# Substitutions in a nanobody against a MerR family protein

The target is a MerR HTH family regulatory protein from Bacteroidota.

Target sequence: MESLEMIPADEFCLHHNIEISFIYSLRDSGLLEVVASEERLFVPIEQLAHLEKLARLHFNLNINLEGLETINHLLDKINEMQHHIVHLSNRLKRYEDMS

Starting nanobody, numbered sequentially along its chain: QVQLVESGGGSVQAGGSLRLSCAASGYIYNYYAMAWFRQAPGKGDERVAVIVLKYGYGNYADSVKGRFTISQDNAKNTVYLQMNSLKPEDTALYYCASYTSSGYGTRIANWGQGTQVTVSS

Modelled complex:
Amino acid sequence: MESLEMIPADEFCLHHNIEISFIYSLRDSGLLEVVASEERLFVPIEQLAHLEKLARLHFNLNINLEGLETINHLLDKINEMQHHIVHLSNRLKRYEDMS
Amino acid sequence: QVQLVESGGGSVQAGGSLRLSCAASGYIYNYYAMAWFRQAPGKGDERVAVIVLKYGYGNYADSVKGRFTISQDNAKNTVYLQMNSLKPEDTALYYCASYTSSGYGTRIANWGQGTQVTVSS
């Protein structure tokens, strides 16, 4: 409708030869952000790399939905820790420059 | 590094057709999407069509839906905009853009310089 940077979920599934139920499972678990319009689900293009990664983990590595949730949570924690390390490093540098 | 070059613009009577080309000078396979924009005199930029390159899926603004078609030829690193049933209000500078992914989502990475389309009544 207003955003043009998206693809129907069924087109993604057709391309990868997977069931649409996988997309519904990811949406319902909060692992994927989708837009609903007129009985169709659309995937924003900024979500495509993320979705492709989840599909690889699930279909190629046999990681179930609960494993995907755990992996996503752990990656978020790593990201938070990296941010904290950068923040502390910047504070430490200020003390070293004051000497 | 990708450079985008538009061509195919010109003057045409209302009801006519034109086909715009956006040739990329590099590998476009690394981009998720390409778009056509237009800027009419005294108006802001309007995104008229987006193609999701990996999937070949095109989306259109309501103002051009049913009249314009976006497509790709990966062998030529080129994206096309077929414009049919042209109206005087389609008169604008048309330019293409490529999208890329970064750590903070998808954003426009490259812009073309544009090709003028003029539709006379």
């Amino acid at each position: 409708m207003e955003s043009l940077e998206m693809i129907p979920a069924d087109e993604f599934c057709l391309h990868h030869n997977i069931e649409i139920s996988f997309i519904y499972s990811l949406r319902d678990s909060g692992l994927l952000e989708v837009v609903a319009s007129e009985e169709r689900l659309f995937v924003p293009i900024e979500q495509l790399a993320h979705l492709e990664k989840l599909a690889r983990l699930h279909f190629n590595l046999n990681i179930n939905l609960e494993g995907l949730e755990t992996i996503n949570h752990l990656l978020d924690k790593i990201n938070e820790m990296q941010h904290h390390i950068v923040h502390l490093s910047n504070r430490l540098k200020r003390y070293e420059d004051m000497s | 590094q990708v450079q985008l070059v538009e061509s195919g613009g010109g003057s045409v009577q209302a009801g006519g057709s034109l086909r715009l080309s956006c040739a990329a000078s590099g590998y476009i396979y690394n981009y998720y999407a390409m778009a056509w924009f237009r800027q009419a005199p005294g108006k802001g930029d309007e995104r008229v069509a987006v193609i999701v390159l990996k999937y070949g899926y095109g989306n259109y603004a309501d103002s051009v839906k049913g009249r314009f078609t976006i497509s790709q030829d990966n062998a030529k690193n080129t994206v096309y905009l077929q414009m049919n049933s042209l109206k005087p209000e389609d008169t604008a500078l048309y330019y293409c853009a490529s999208y890329t992914s970064s750590g903070y989502g998808t954003r426009i990475a490259n812009w073309g310089q544009g090709t003028q389309v003029t539709v006379s009544s």

All structures and binding effects described here are predicted by computation, and none has been measured.

## Mutant 1

Problem: What happens when the starting nanobody receives Y32P in CDR1 and V52I and L53I in CDR2?

Solution: The set is predicted to strengthen binding and becomes the running best. Binder V52 touches only target I45, whereas the larger isoleucine also reaches E5 and M6. Y32P gives up a contact with target A49, and binder position 53 makes no lasting contact either way. Better filling at position 52 is a plausible cause, though no substitution is tested alone.

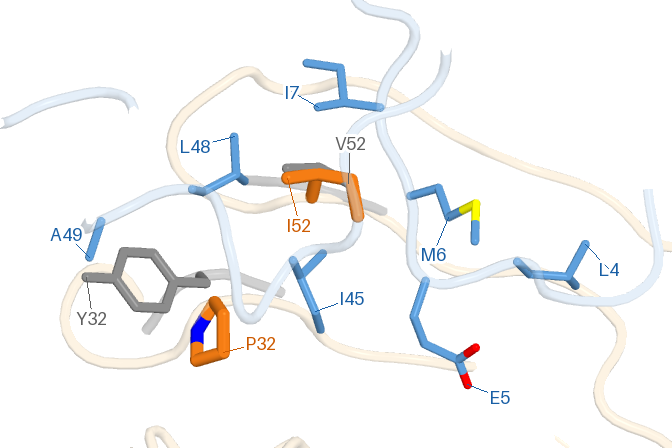
V52I and Y32P near target E5, M6, I45 and A49, with old side chains gray, new ones orange and target residues blue. Throughout, dashed lines are the polar contacts of just the one model drawn; the text follows the consensus of the predictions, so the two can differ.

## Mutant 2

Problem: How does mutant 1 respond to P32E, Y57I and Y99T, one in each CDR?

Solution: The predicted loss is large, and mutant 1 stays. Binder Y57 lies against target I7, P8 and E11, while binder Y99 touches target I45 and hydrogen-bonds to E5. The mutant cannot be placed reliably, but its shorter side chains at these positions may fall short of those partners.

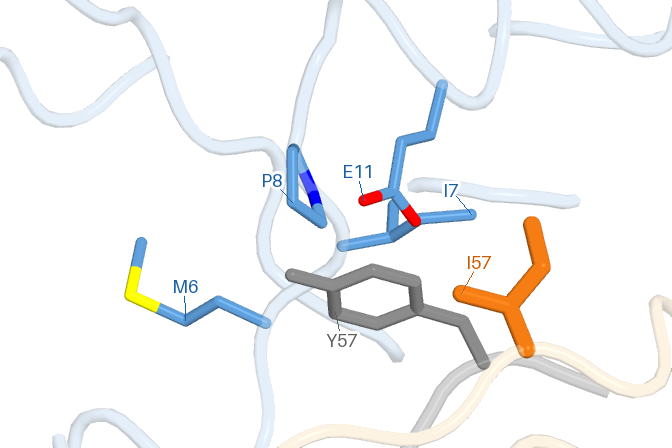
Y57I beside target I7, P8 and E11.

## Mutant 3

Problem: What follows from A33I in CDR1, K54L and N59P in CDR2, and Y104R in CDR3?

Solution: Together they are predicted to weaken binding severely, leave the binding geometry uncertain, and are dropped. Leucine cannot keep the salt bridge from binder K54 to target E52. Proline lacks the donors with which binder N59 hydrogen-bonds to the target backbone at L4 and M6. Either loss could matter. Binder A33 only grazes target I45, and binder Y104 has no regular partner.

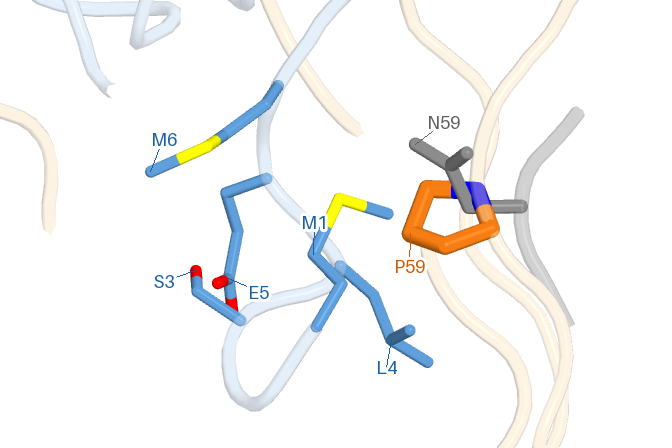
N59P overlaid on the earlier pose, near target L4 and M6.

## Mutant 4

Problem: What is the effect of Y55F in CDR2 with G105Q and T106Q in CDR3?

Solution: This combination is predicted to be highly damaging and is not kept. Binder Y55 nestles among target I7, F12, H15, H16 and L48, hydrogen-bonding to H16 and E52. Phenylalanine retains the ring but lacks the hydroxyl for such bonds. The glutamines also add bulk where binder G105 and T106 meet target E46 and I45. With no dependable model, the cause remains open.

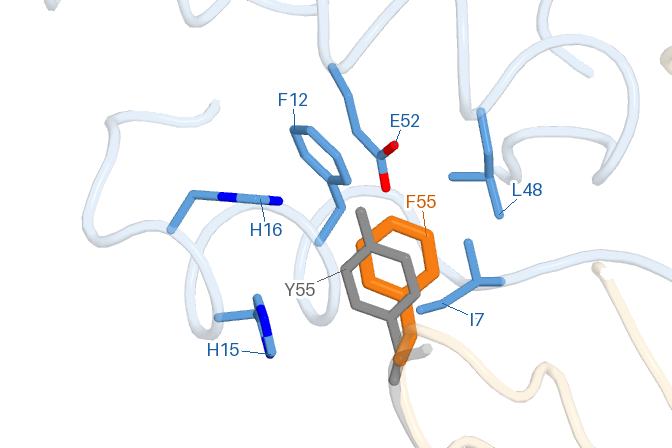
Y55F superimposed on the earlier pose, among target F12, H16, L48 and E52.

## Mutant 5

Problem: How do I52S and Y55L in CDR2 fare alongside Y104F and G105L in CDR3?

Solution: They are predicted to destabilize the complex greatly, so mutant 1 remains the running best. The new contacts are unresolved. Serine probably cannot cover target E5, M6 and I45 as binder I52 does, and leucine offers neither the ring nor the hydroxyl of binder Y55. The CDR3 positions have little contact to lose.

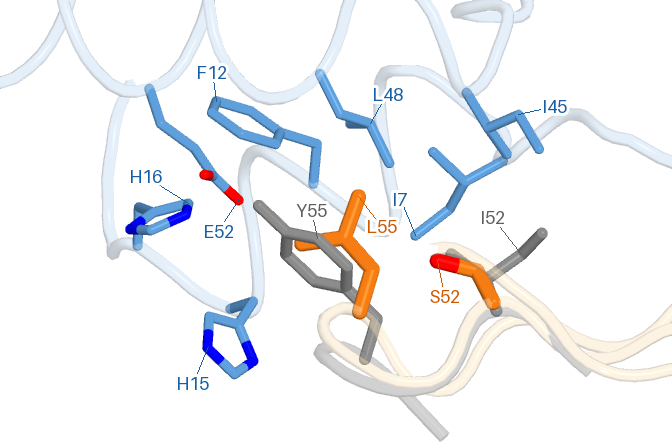
Y55L and I52S overlaid on the earlier pose, with target F12, H16, I45 and E52.

## Mutant 6

Problem: What comes of changing CDR3 alone, with Y99K, S102V, G105K and T106S?

Solution: A large predicted loss results, and the set is discarded. Binder K99 forms a salt bridge with target E5, and binder S106 hydrogen-bonds to the same glutamate, but both positions lose their packing against target I45. Binder V102 and K105 make no persistent contact. The new polar interactions may not repay the lost hydrophobic contact, since charged groups must shed water to pair.

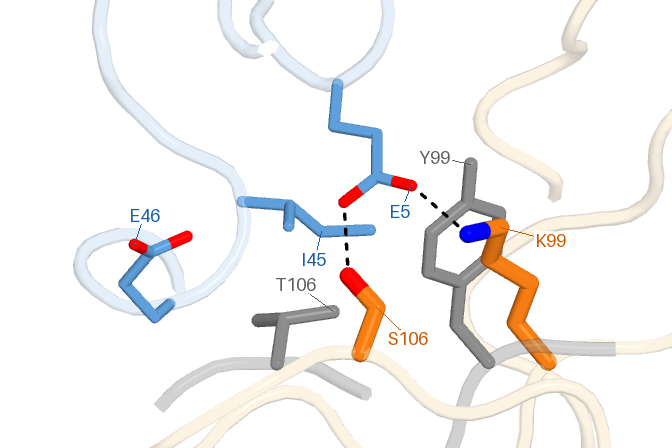
Y99K and T106S with target E5, I45 and E46.

## Mutant 7

Problem: What do P32V in CDR1, V50F and I52W in CDR2, and Y104L in CDR3 do?

Solution: They are predicted to weaken binding sharply and are not carried forward. Binder V50 rests on target L4, and binder I52 fits against target E5, M6 and I45. Large aromatic rings may overfill this space, although no trustworthy structure confirms it. Binder P32 and Y104 have no consistent contacts in mutant 1.

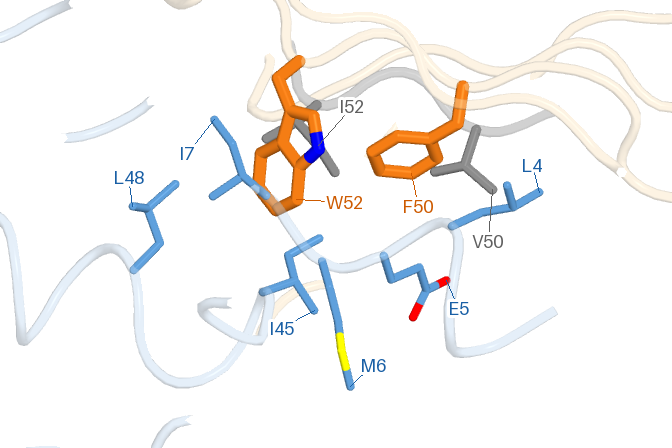
I52W and V50F near target L4, E5, M6 and I45.

## Mutant 8

Problem: How does the complex respond to A33I, V50F and Y99K, spread across the CDRs?

Solution: The predicted loss is severe, leaving mutant 1 in place. Binder I33 presses against target I45, V50F trades target L4 for E5, and Y99K gains a salt bridge to E5 while losing I45. The nanobody also shifts: its I52 leaves target M6, and its N59 loses both packing and a backbone hydrogen bond at target L4. The new contacts appear to come at the expense of the existing fit.

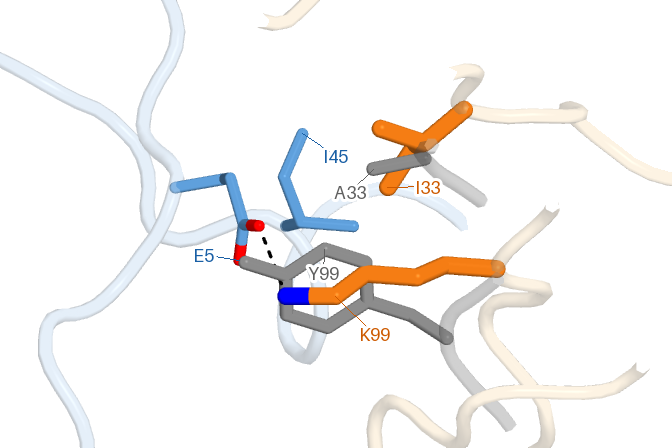
Y99K and A33I beside target E5 and I45.

## Mutant 9

Problem: What if Y55F in CDR2 is combined with Y99N and T106W in CDR3?

Solution: The trio is predicted to be very damaging and is set aside. No clear binding arrangement emerges. Y55F removes the hydroxyl facing target H16 and E52, Y99N shortens a side chain spanning target E5 and I45, and T106W may crowd I45. Their individual shares cannot be separated.

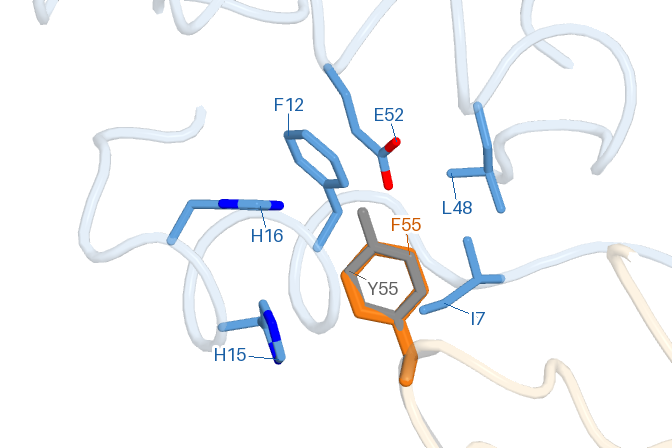
Y55F placed on the earlier pose, with target I7, F12, H16 and E52.

## Mutant 10

Problem: Where do I52T and Y57F in CDR2, plus Y99K and T106E in CDR3, lead?

Solution: They bring a large predicted loss, and mutant 1 stands. The mutant's position on the target is uncertain. I52T, Y99K and T106E all put more polar groups where the binder meets hydrophobic target I45, and the new glutamate might also repel target E46. Y57F keeps a ring for target I7 and P8, but its own effect is unknown.

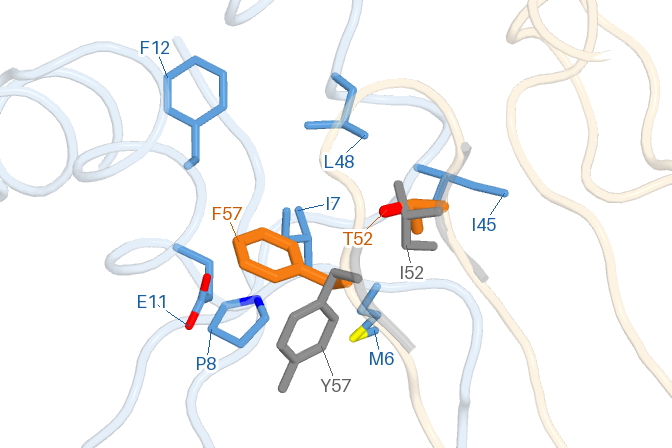
Y57F and I52T overlaid on the earlier pose, near target M6, I7, P8, E11 and I45.

## Mutant 11

Problem: What results from A33E in CDR1, Y55K and Y57V in CDR2, and Y104R in CDR3?

Solution: These are predicted to destabilize the complex severely and are not retained. The binder loses the tyrosines that cover target I7, P8, F12 and L48. No reliable structure is available, but a lysine seems poorly suited to those nonpolar surroundings, as does a glutamate near target I45.

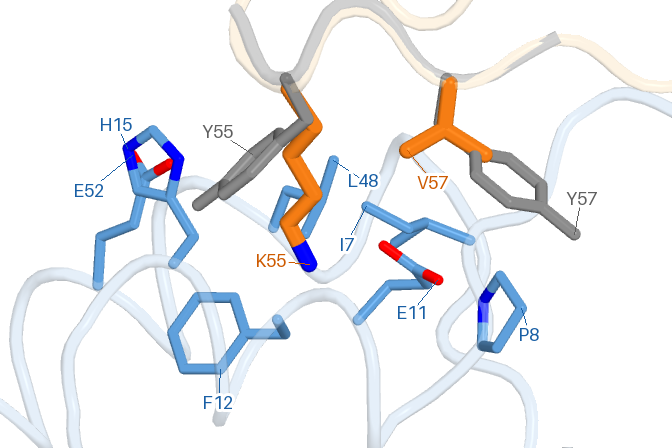
Y55K and Y57V superimposed on the earlier pose, with target I7, P8, F12 and L48.

## Mutant 12

Problem: What is the effect of G56S in CDR2 with S101L, G105K and T106S in CDR3?

Solution: The set is predicted to be advantageous and replaces mutant 1 as the running best. Binder S101 has no regular partner, whereas leucine reaches target I45 and E46. Binder S106 keeps the contact with target I45 and adds packing and hydrogen bonds to E46, including through the backbone. Binder V50 also gains target E5. On the nanobody, K105 merely brushes the target and S56 makes no lasting contact.

G105K and T106S also occur in mutant 6, so they do not guarantee a predicted gain. Their value may depend on having binder L101 or keeping Y99.

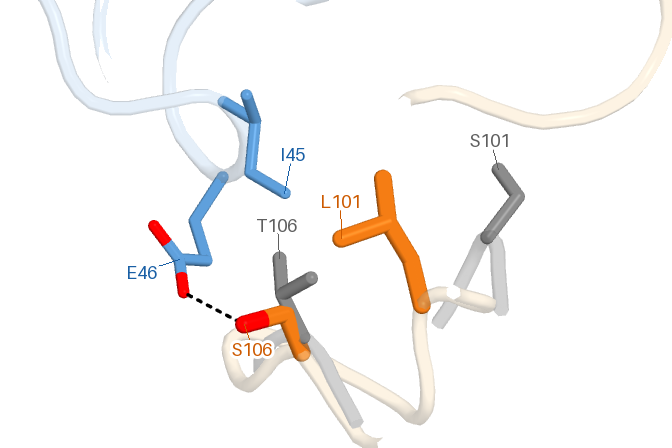
T106S and S101L beside target I45 and E46.

## Mutant 13

Problem: How does mutant 12 respond to V50A and Y57L in CDR2 and K105T in CDR3?

Solution: The substitutions are predicted to weaken binding greatly, so mutant 12 stays. V50A trims a side chain touching target L4 and E5, and Y57L removes the ring lying along target I7, P8 and E11. Lost packing is a reasonable inference, though the mutant cannot be positioned with confidence. Binder K105 has only a faint contact to give up.

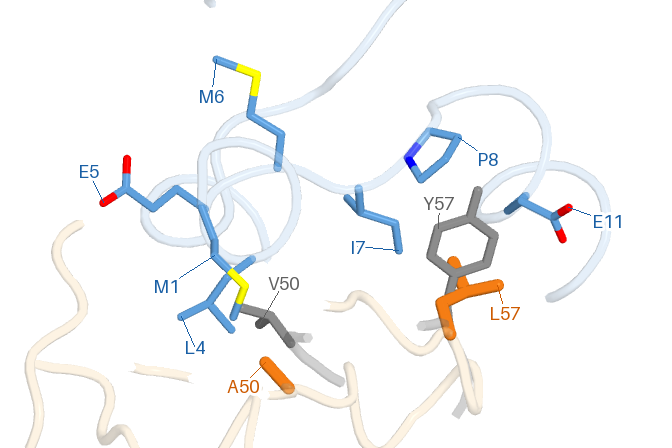
Y57L and V50A near target L4, E5, I7, P8 and E11.

## Mutant 14

Problem: What happens with K54N, Y55L and N59Y, all in CDR2?

Solution: The predicted loss is large, and none is kept. K54N reduces the salt bridge with target E52 to a hydrogen bond. Binder L55 touches only target H16 and E52. N59Y abandons the target backbone at L4 and M6, instead meeting I7, E11 and L48 and hydrogen-bonding to H16.

The nanobody moves, bringing its P32 to target A49 and its framework E46 and R47 to target S3. Meanwhile, binder V50 and I52 lose target E5, and I52 loses M6 too. The rearranged contacts seem a poor exchange for the original CDR2 fit.

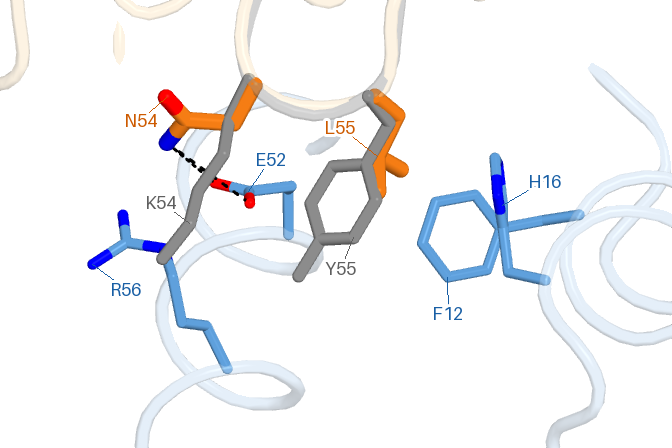
Y55L and K54N near target F12, H16, E52 and R56, with the old binder overlaid on the new pose.

## Mutant 15

Problem: How do V50W in CDR2 and K105Y and S106N in CDR3 fare?

Solution: They are predicted to be strongly damaging, and mutant 12 remains. Tryptophan may be too bulky beside target L4 and E5. Asparagine can form hydrogen bonds, but perhaps not with the geometry that binder S106 offers target E46, the residue that K105Y also approaches. These ideas are tentative because the modelled complex is unreliable.

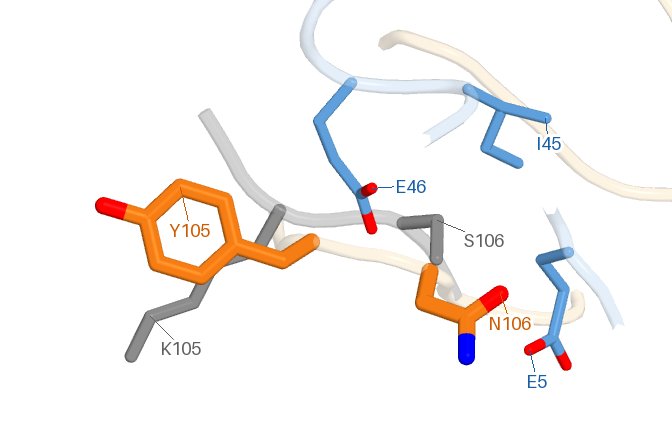
S106N and K105Y placed on the earlier pose, with target E5, I45 and E46.

## Mutant 16

Problem: What follows from P32I, N59F and K105N, one in each CDR?

Solution: The set is predicted to destabilize the complex greatly and is dropped. In mutant 12, binder P32 touches target I45, and binder N59 hydrogen-bonds to the target backbone at L4 and M6. A phenylalanine side chain cannot make those bonds, which may explain the loss, although the new contacts are undetermined.

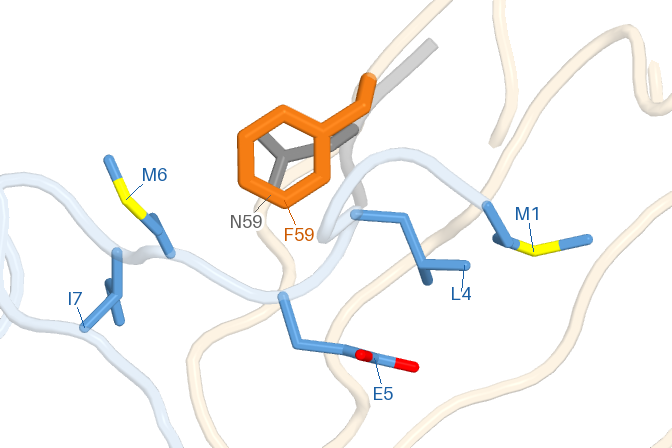
N59F beside target L4, E5 and M6.

## The overall best design

Mutant 12 is the best design, with a large predicted gain over the start. It carries Y32P, V52I, L53I, G56S, S101L, G105K and T106S, and its interface is modelled with confidence.

Final sequence: QVQLVESGGGSVQAGGSLRLSCAASGYIYNYPAMAWFRQAPGKGDERVAVIIIKYSYGNYADSVKGRFTISQDNAKNTVYLQMNSLKPEDTALYYCASYTLSGYKSRIANWGQGTQVTVSS

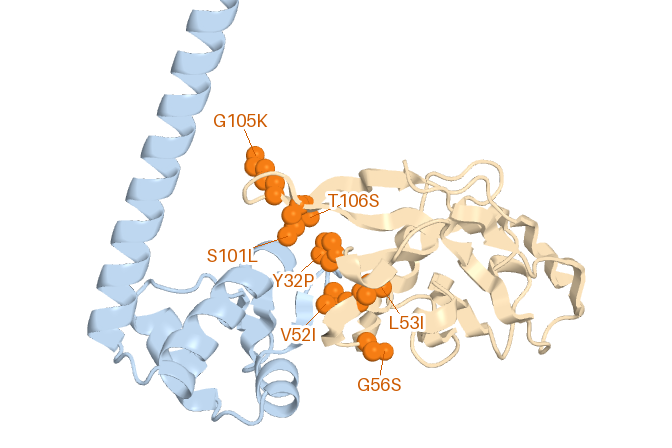
The whole final complex, with the target pale blue, the binder pale orange and side chains that differ from the start as orange spheres.

## What this target wants from a binder

The predictions favor hydrophobic packing bordered by well-placed polar groups. In CDR2, they favor tyrosine at 55, with its ring among target I7, F12 and L48 and hydrogen bonds to H16 and E52, and tyrosine at 57 over target I7 and P8. Binder N59 supplies an amide for the target backbone, while binder K54 and framework R47 supply positive charges for target E52 and E5, respectively. Medium-sized aliphatic side chains suit binder positions 50 and 52.

Around target I45 and E46, the favored binder combination is P32, hydrophobic L101 and small, hydrogen-bonding S106, with Y99 retained for target E5.

The predictions disfavor replacing binder K54, Y55, Y57, N59 or Y99, putting bulky rings at 50 or 52, or shrinking those side chains. Even a new salt bridge can accompany a large predicted loss. Because every mutant combines substitutions, these preferences are inferred from groups of changes and remain unproven for single positions.